A tyrosine, with an arginine beside it, sat in a loop of the target, a helix-turn-helix DNA binding domain protein from Caudoviricetes. The binder was a nanobody of 125 residues, mutated one position at a time. Each mutant was compared with the template, the best design up to that point. All structures and effects came from a structure prediction model, and real binding may differ.

Target sequence: MTKKAKSIQAERDTSTSKLQQKTLRNAYRHGMTWDDDEVSLLVNGIQKDQTTFEMAMALGRSYYSVQGARAHVRFAMDHINVIRKAAK

Starting nanobody: QVQLVETGGGLVQAGGSLRLSCAASGRTFSLYRIAWFRQAPGTEREFVALIDREGDTDYADSVKGRFVISRDNDKNMAYLQMNSLKSEDTAIYYCGAGYGTGIEYGDDPGVYPYWGQGTQVTVSS

Modelled complex:
Amino acid sequence: MTKKAKSIQAERDTSTSKLQQKTLRNAYRHGMTWDDDEVSLLVNGIQKDQTTFEMAMALGRSYYSVQGARAHVRFAMDHINVIRKAAK
Amino acid sequence: QVQLVETGGGLVQAGGSLRLSCAASGRTFSLYRIAWFRQAPGTEREFVALIDREGDTDYADSVKGRFVISRDNDKNMAYLQMNSLKSEDTAIYYCGAGYGTGIEYGDDPGVYPYWGQGTQVTVSS
């Protein structure tokens, strides 16, 4: 079905460079500072196992921008106890 | 940071009409793509209609010609006019808001991070 072929789930096999091109057309937030609301949505999406592409489309940001942000959040979460001690 | 509230649901006879409203509390309603989805018991949330930031619309095939989505950015409101209602239209209707532009992928609930609580529409035969 042609509509089903355009769903987010149908894009699971699409290359990351093609996903970047697709999300750039939607990325009106490109270059803007991440506000707290966007960061909260990013964390929620990670916890709900949303894909990078799905989150990029939901946030109005490029695939690579969201991919990088997810990696930074995961790094911080994996090391949270050390980070909290050092910040004191 | 946007809160959405749906109103206008109720009981209506088949062939009748209802108008749903989606009120947004937020300063930048015009930045959002707005969509209506619906969910009947035991089913997944189904796309109904969307209106993008520029006013372009898309509809599920099942509602084309019967439902009309619109927006009033000055009032922070979106509307779904539902005409020629059928028993198959019975569902909880949800308003969603997201940052995306245009209509592409707008029928996927995953691109709408903000949702209202829903309003029940029941169409009796």
């Amino acid at each position: 079905m042609t509509k089903k072929a355009k769903s987010i789930q149908a894009e699971r096999d699409t290359s990351t460079s093609k996903l970047q091109q697709k999300t750039l057309r939607n990325a009106y937030r490109h270059g803007m500072t991440w506000d707290d609301d966007e960061v909260s949505l990013l964390v929620n999406g990670i916890q709900k196992d949303q894909t990078t592409f799905e989150m990029a489309m939901a946030l109005g940001r490029s695939y690579y921008s969201v991919q990088g942000a997810r990696a930074h959040v995961r790094f911080a979460m994996d090391h949270i106890n050390v980070i909290r001690k050092a910040a004191k | 940071q946007v809160q959405l509230v749906e109103t206008g649901g109720g009981l209506v006879q088949a062939g009748g009409s209802l108008r749903l409203s989606c009120a947004a509390s937020g300063r930048t309603f015009s930045l959002y793509r707005i969509a209506w989805f619906r969910q009947a018991p035991g089913t997944e949330r189904e796309f109904v209609a969307l209106i993008d930031r520029e006013g372009d619309t898309d509809y599920a095939d099942s509602v084309k010609g019967r439902f009309v989505i619109s927006r009033d950015n000055d009032k922070n409101m979106a509307y779904l006019q539902m005409n020629s209602l059928k028993s198959e239209d019975t569902a909880i209707y949800y308003c969603g808001a997201g940052y995306g532009t245009g209509i592409e992928y707008g029928d996927d609930p995953g691109v709408y991070p903000y949702w209202g609580q829903g309003t029940q529409v029941t169409v009796s035969s």

Residues were numbered sequentially along each chain, not by an antibody scheme, and every mutation was in the nanobody. The starting design could not be placed on the target with confidence, so it had no dependable contacts.

The first mutation, D108->N in CDR3, exchanged a carboxylate with no known partner for a neutral amide of similar size. The mutant ranked about the same as the template and was not kept. Its placement remained uncertain, so removing this charge was not enough to define an interface.

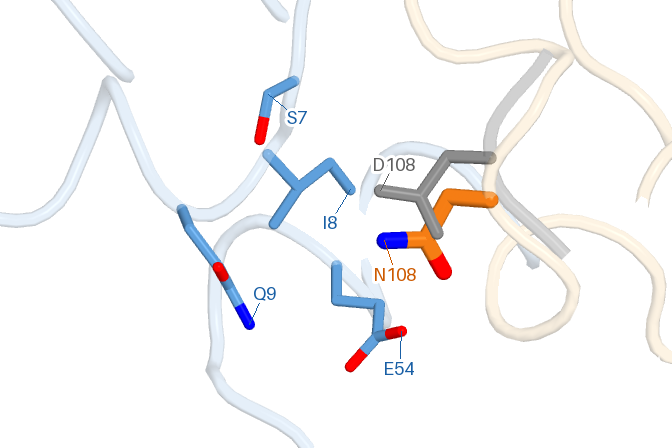
D108->N near target S7, I8, Q9 and E54, with the old side chain in gray, the new one in orange and target residues in blue. Here and below, any dashes link polar atoms that lie close in one sampled model; the text goes by what most predictions agree on, which may be fewer bonds.

G110->S added a small polar side chain to a CDR3 glycine that also had no assigned contacts. There was neither a predicted gain nor a loss, and the glycine stayed. Serine narrows the conformations open to a backbone, but any such effect left the complex unresolved.

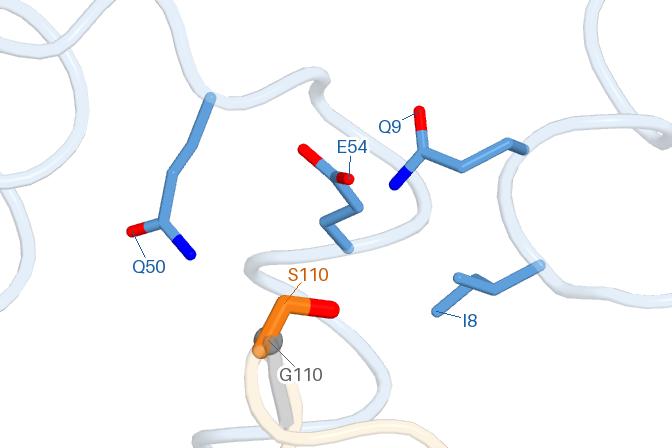
G110->S near target I8, Q9, Q50 and E54.

In CDR2, R53->S removed a long, positive side chain whose partners were unknown. This mutant ranked worse, and the arginine was retained. Neither design had a reliable position on the target, so contacts could not explain the difference.

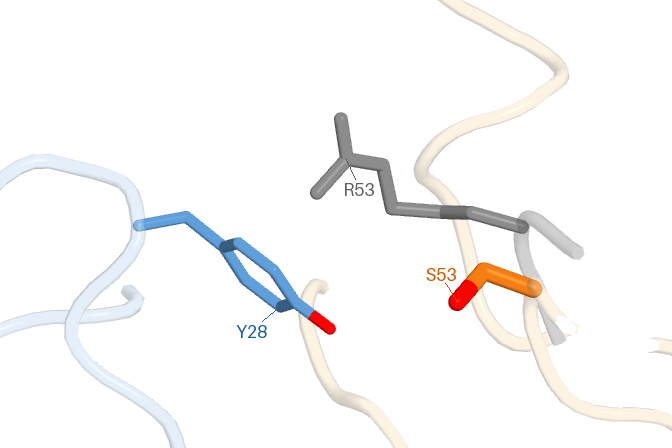
R53->S near target Y28.

T101->I replaced the hydroxyl of a CDR3 threonine, again without established contacts, with a hydrocarbon branch. The ranking was essentially unchanged. The added hydrophobic surface brought no settled binding mode, and the starting design remained the template.

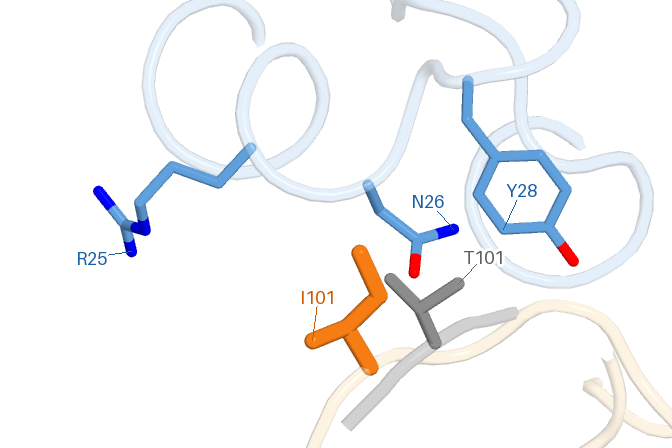
T101->I near target R25, N26 and Y28.

E104->D shortened an acidic CDR3 side chain by one methylene while preserving its charge. The glutamate had no dependable partner. The result was a predicted gain, and this mutant became the template. The nanobody now took up a defined position, with D104 lying against target K6 and hydrogen bonding to its backbone. The shorter side chain probably held the carboxylate at a suitable distance from that backbone, with less flexibility to give up.

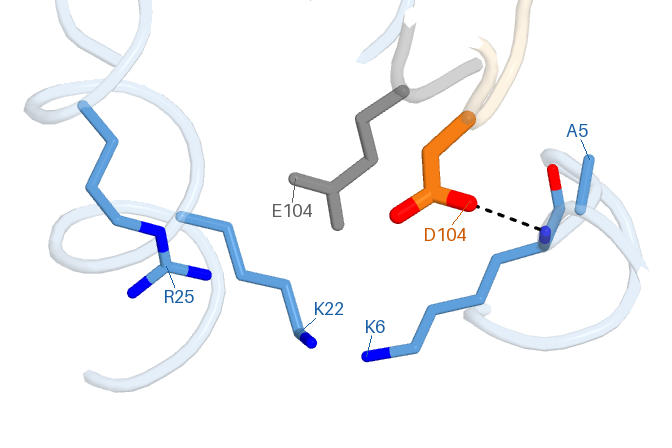
E104->D near target A5, K6, K22 and R25.

D104->S put a short, neutral hydroxyl in place of the aspartate that touched target K6 and bonded to its backbone. It ranked far worse and was discarded. The model could no longer place the nanobody reliably. Serine can form hydrogen bonds, but it apparently lacked the reach or the charge needed here.

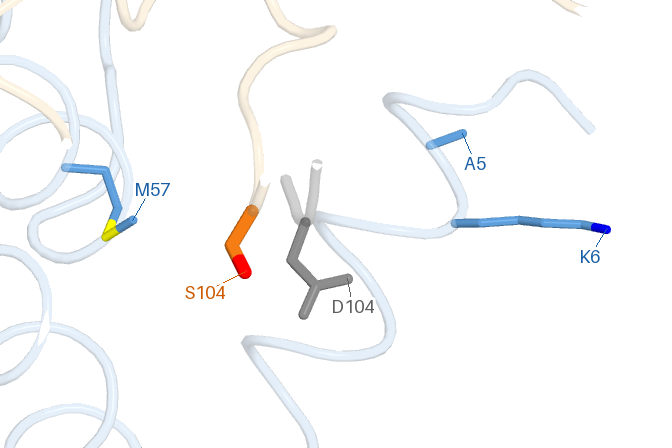
D104->S near target A5, K6 and M57.

Y99->E altered a CDR3 tyrosine that lay against target Y28, R29, L59 and G60 and made a hydrogen bond to Y28 through its own backbone. A large predicted loss followed, so the tyrosine stayed. The mutant had no well-defined binding mode. Glutamate might have paired with target R29, but it was probably a poor substitute for a broad ring packed among loop and helix residues.

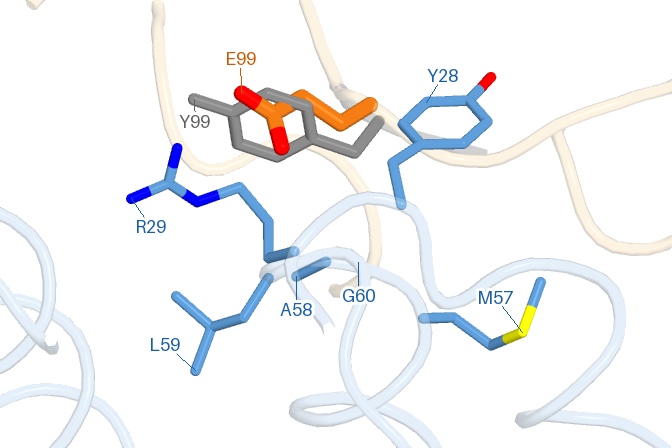
Y99->E, laid onto the template's pose, near target Y28, R29, M57, A58, L59 and G60.

D104->W set a bulky indole where the aspartate met the backbone of target K6. The mutant ranked far below the template and was dropped. Its position on the target was uncertain. Tryptophan offered much more surface but could not accept a hydrogen bond as a carboxylate does, and it may also have crowded the site.

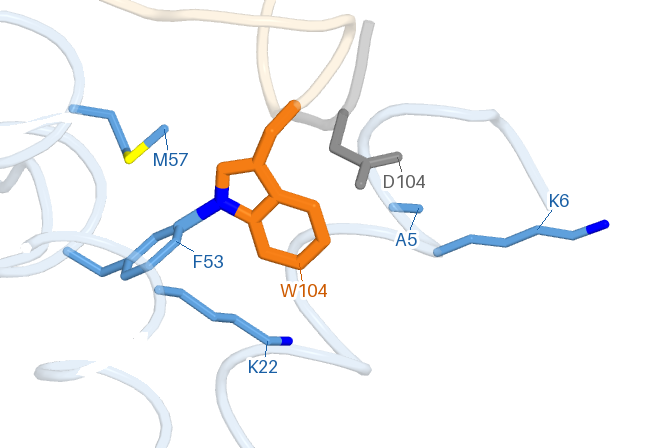
D104->W near target A5, K6, K22, F53 and M57.

With D104->A, the same partner of target K6 was trimmed to a methyl group. The predicted loss was large, and D104 was retained. The defined complex disappeared even though alanine was unlikely to clash with anything, which suggested that the carboxylate made a contribution of its own.

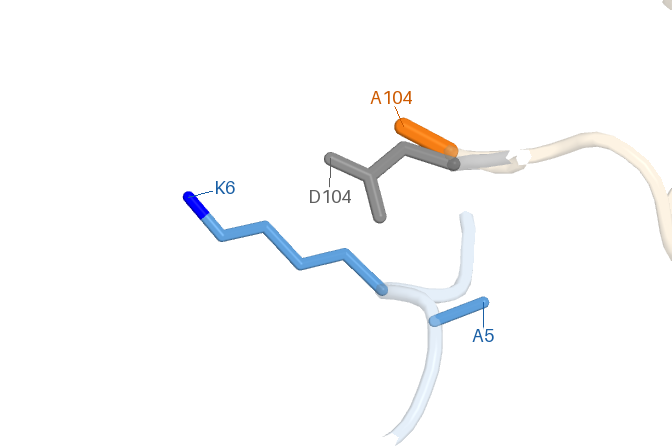
D104->A, laid onto the template's pose, near target A5 and K6.

D108->S changed an aspartate that, in the current template, touched target I8 and E54, bringing its negative charge close to that of E54. This mutant ranked better and was carried forward. S108 kept the contact with I8 and formed a hydrogen bond to E54. Elsewhere, nanobody V111 gained a contact with target I8, while nanobody R53 lost one with target Y28. A repulsion had probably been exchanged for a favorable polar interaction. Asparagine had also removed this charge, without benefit, but it was tested before the nanobody had a defined position, so the two substitutions were not directly comparable.

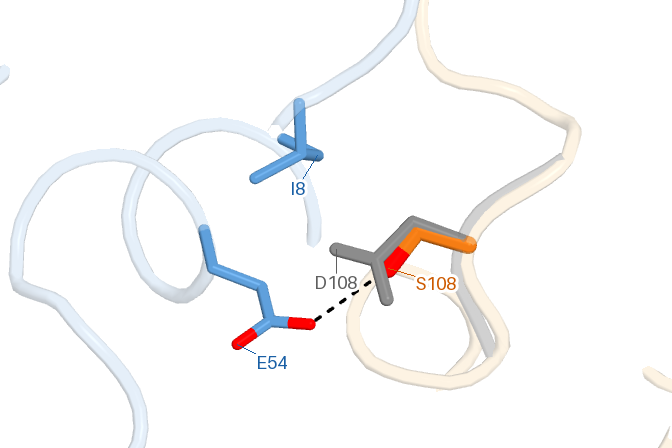
D108->S near target I8 and E54.

In CDR1, L31->D introduced a charge at a leucine whose backbone hydrogen bonded to target Y28. The mutant ranked level with the template and was not adopted. D31 made the same backbone bond, and nanobody T101 picked up packing against target N26. Because the bond used the main chain, it presumably depended little on the side chain attached.

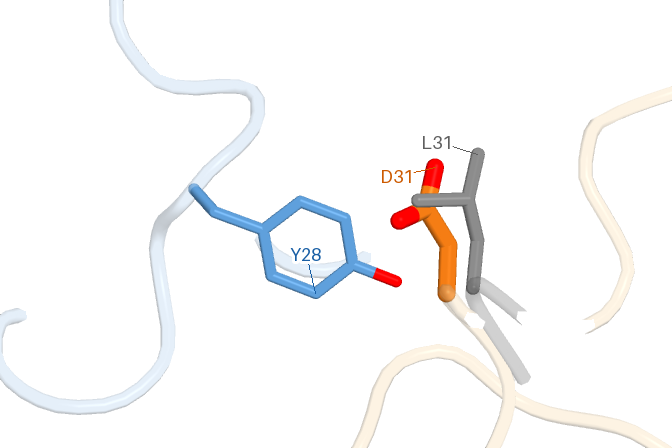
L31->D near target Y28.

Y112->V replaced a CDR3 tyrosine that only grazed target A58 with a small, branched residue. It ranked far worse, and the template was unchanged. The mutant could not be positioned with confidence. So slight a contact did not explain the loss, and the ring may instead have supported the shape of CDR3 from within the nanobody.

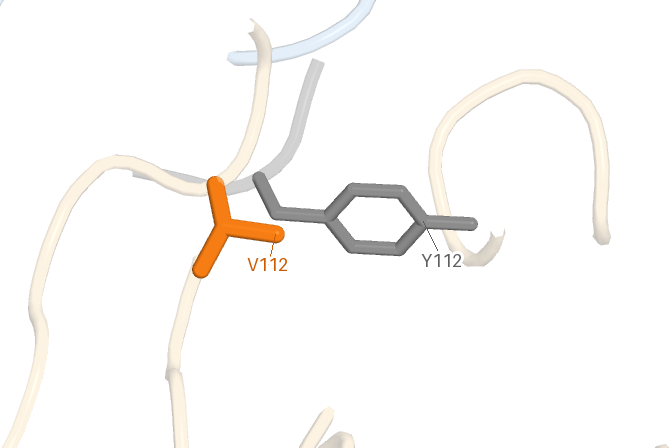
Y112->V, with no target residue close enough to be drawn.

Y114->L acted on a CDR3 tyrosine that rested against target D37 and L41 and hydrogen bonded to D37. The outcome was a predicted loss, and Y114 was kept. Leucine still touched L41 but no longer met D37. The rest of the interface shifted: the backbones of nanobody Y99 and G100 bonded to those of target A58 and M57, respectively, and nanobody R53 regained target Y28, while nanobody T101 lost a hydrogen bond to target N26. The longer, polar-tipped ring seemed better suited to a surface that was part hydrophobic and part acidic, although the other shifts may have contributed.

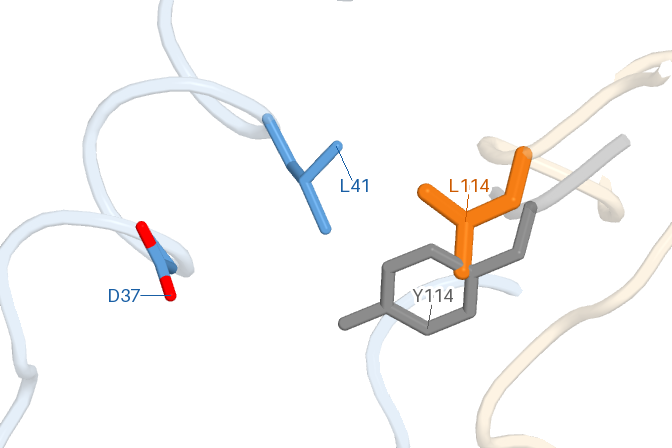
Y114->L near target D37 and L41.

P113->A opened the ring of a CDR3 proline that sat against target L41 and A58. The mutant ranked better and became the template. Alanine touched only A58, and contacts changed well beyond it. Nanobody R27 formed a salt bridge with target D37, nanobody R53 packed against target Y28, and nanobody Y99 made a backbone-to-backbone hydrogen bond with target M57. Lost were the backbone bond from nanobody L31 to target Y28 and the packing of nanobody Y99 and V111 on target A58 and I8, respectively. A smaller, less constrained residue probably let CDR3 settle differently against the helix carrying M57 and A58.

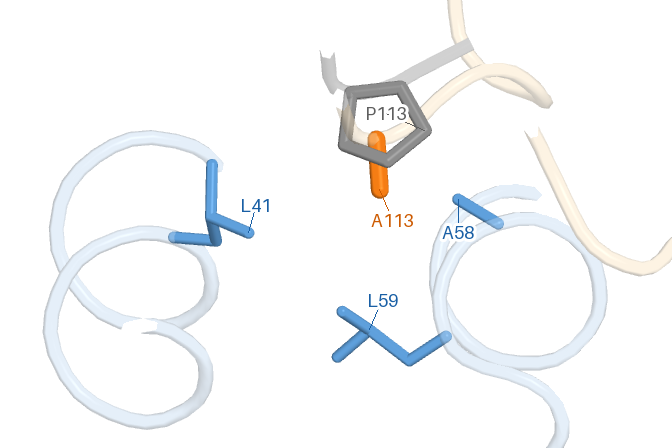
P113->A near target L41, A58 and L59.

T101->S removed a methyl group from a threonine that hydrogen bonded to target N26 through both its backbone and its side chain. This gave a predicted gain, and the mutation was carried forward. S101 kept only the side-chain bond, and nanobody Y114 lost its hydrogen bond to target D37, which suggested that this bond was not essential. The contacts did not account for the gain, though an unbranched side chain may have positioned its hydroxyl more easily. The earlier isoleucine, tested without a defined interface, said little on this point.

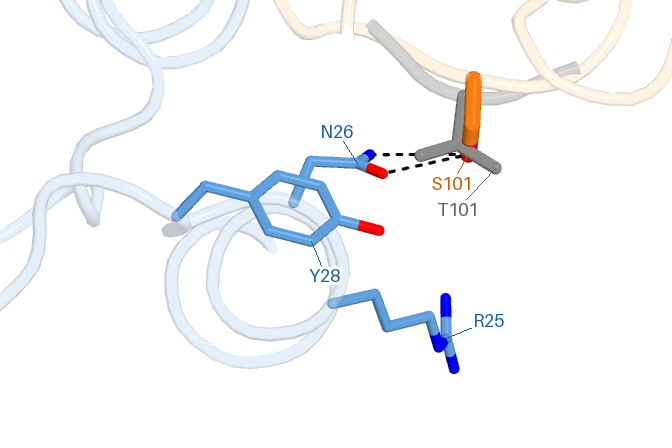
T101->S near target R25, N26 and Y28.

A113->L enlarged the alanine that touched target A58. The mutant ranked far worse, so the alanine remained. Leucine reached target L41, A58 and L59, and nanobody D107 came against target S7. However, the backbone bond between nanobody Y99 and target M57 was lost, along with the packing of nanobody L31 on target Y28 and a hydrogen bond from nanobody R53 to target N26. The larger side chain probably acted as a wedge, adding local contacts while displacing others. Alanine, the smallest of the residues tried here, had ranked above both proline and leucine.

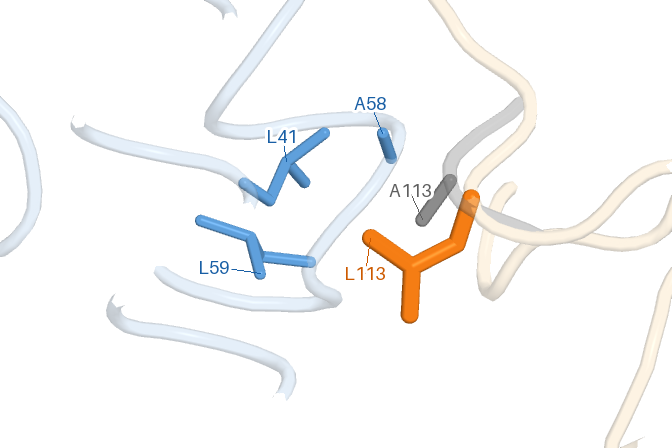
A113->L near target L41, A58 and L59.

D104->V substituted a nonpolar residue of roughly similar size for the aspartate bonded to the backbone of target K6. The predicted loss was large, and the mutant was set aside. No reliable placement remained. Taken with the glutamate, serine, tryptophan and alanine variants, this suggested that the position needed both a carboxylate and a short reach.

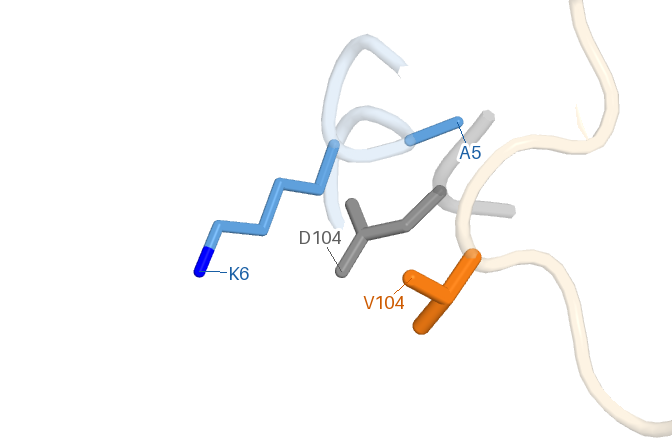
D104->V near target A5 and K6.

Y105->R changed a CDR3 tyrosine nestled among target K6, S7, I8, E11, F53 and M57. Its hydroxyl hydrogen bonded to E11, and its backbone bonded to that of K6. The mutant ranked far worse and was not kept. The model no longer found a dependable complex. Arginine could in principle have paired with E11, but a flexible, charged chain was probably a poor fit where the ring had lain against I8, F53 and M57.

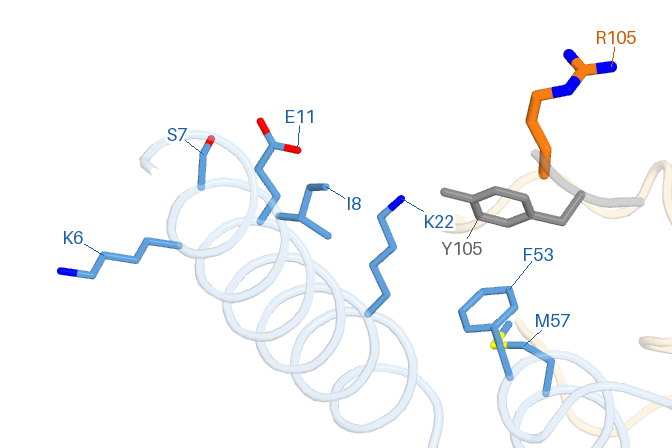
Y105->R near target K6, S7, I8, E11, K22, F53 and M57.

The best design overall combined E104->D, D108->S, P113->A and T101->S, all in CDR3. It ranked far better than the starting nanobody, and its interface was predicted with confidence.

Final nanobody: QVQLVETGGGLVQAGGSLRLSCAASGRTFSLYRIAWFRQAPGTEREFVALIDREGDTDYADSVKGRFVISRDNDKNMAYLQMNSLKSEDTAIYYCGAGYGSGIDYGDSPGVYAYWGQGTQVTVSS

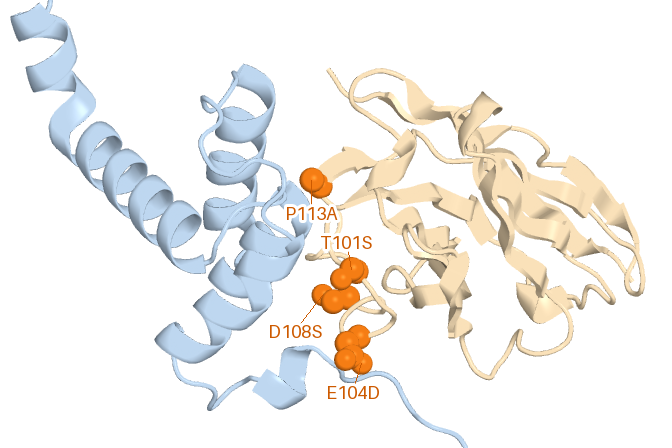
The final complex, with the target in pale blue, the nanobody in pale orange and the side chains that differ from the start as orange spheres.

For this target, the predictions favored an interface carried mainly by CDR3. At its core were an aspartate at nanobody position 104, bonded to the backbone of target K6, and two tyrosines. Nanobody Y105 packed against target I8, F53 and M57 while bonding to E11, and nanobody Y99 lay across target Y28, R29, L59 and G60. Tyrosine was also preferred at nanobody position 114, beside target L41, and at 112, despite its scant contact. Arginine was preferred to serine at nanobody position 53, which finally met target N26 and Y28, whereas position 31 tolerated either leucine or aspartate.

Around this core, the predictions favored small side chains: serine at 108 to bond with target E54, serine at 101 to bond with target N26, and alanine at 113 against target A58. They argued against a negative charge next to target E54, bulk at 113, charged replacements for Y99 or Y105, and any longer or uncharged substitute for D104.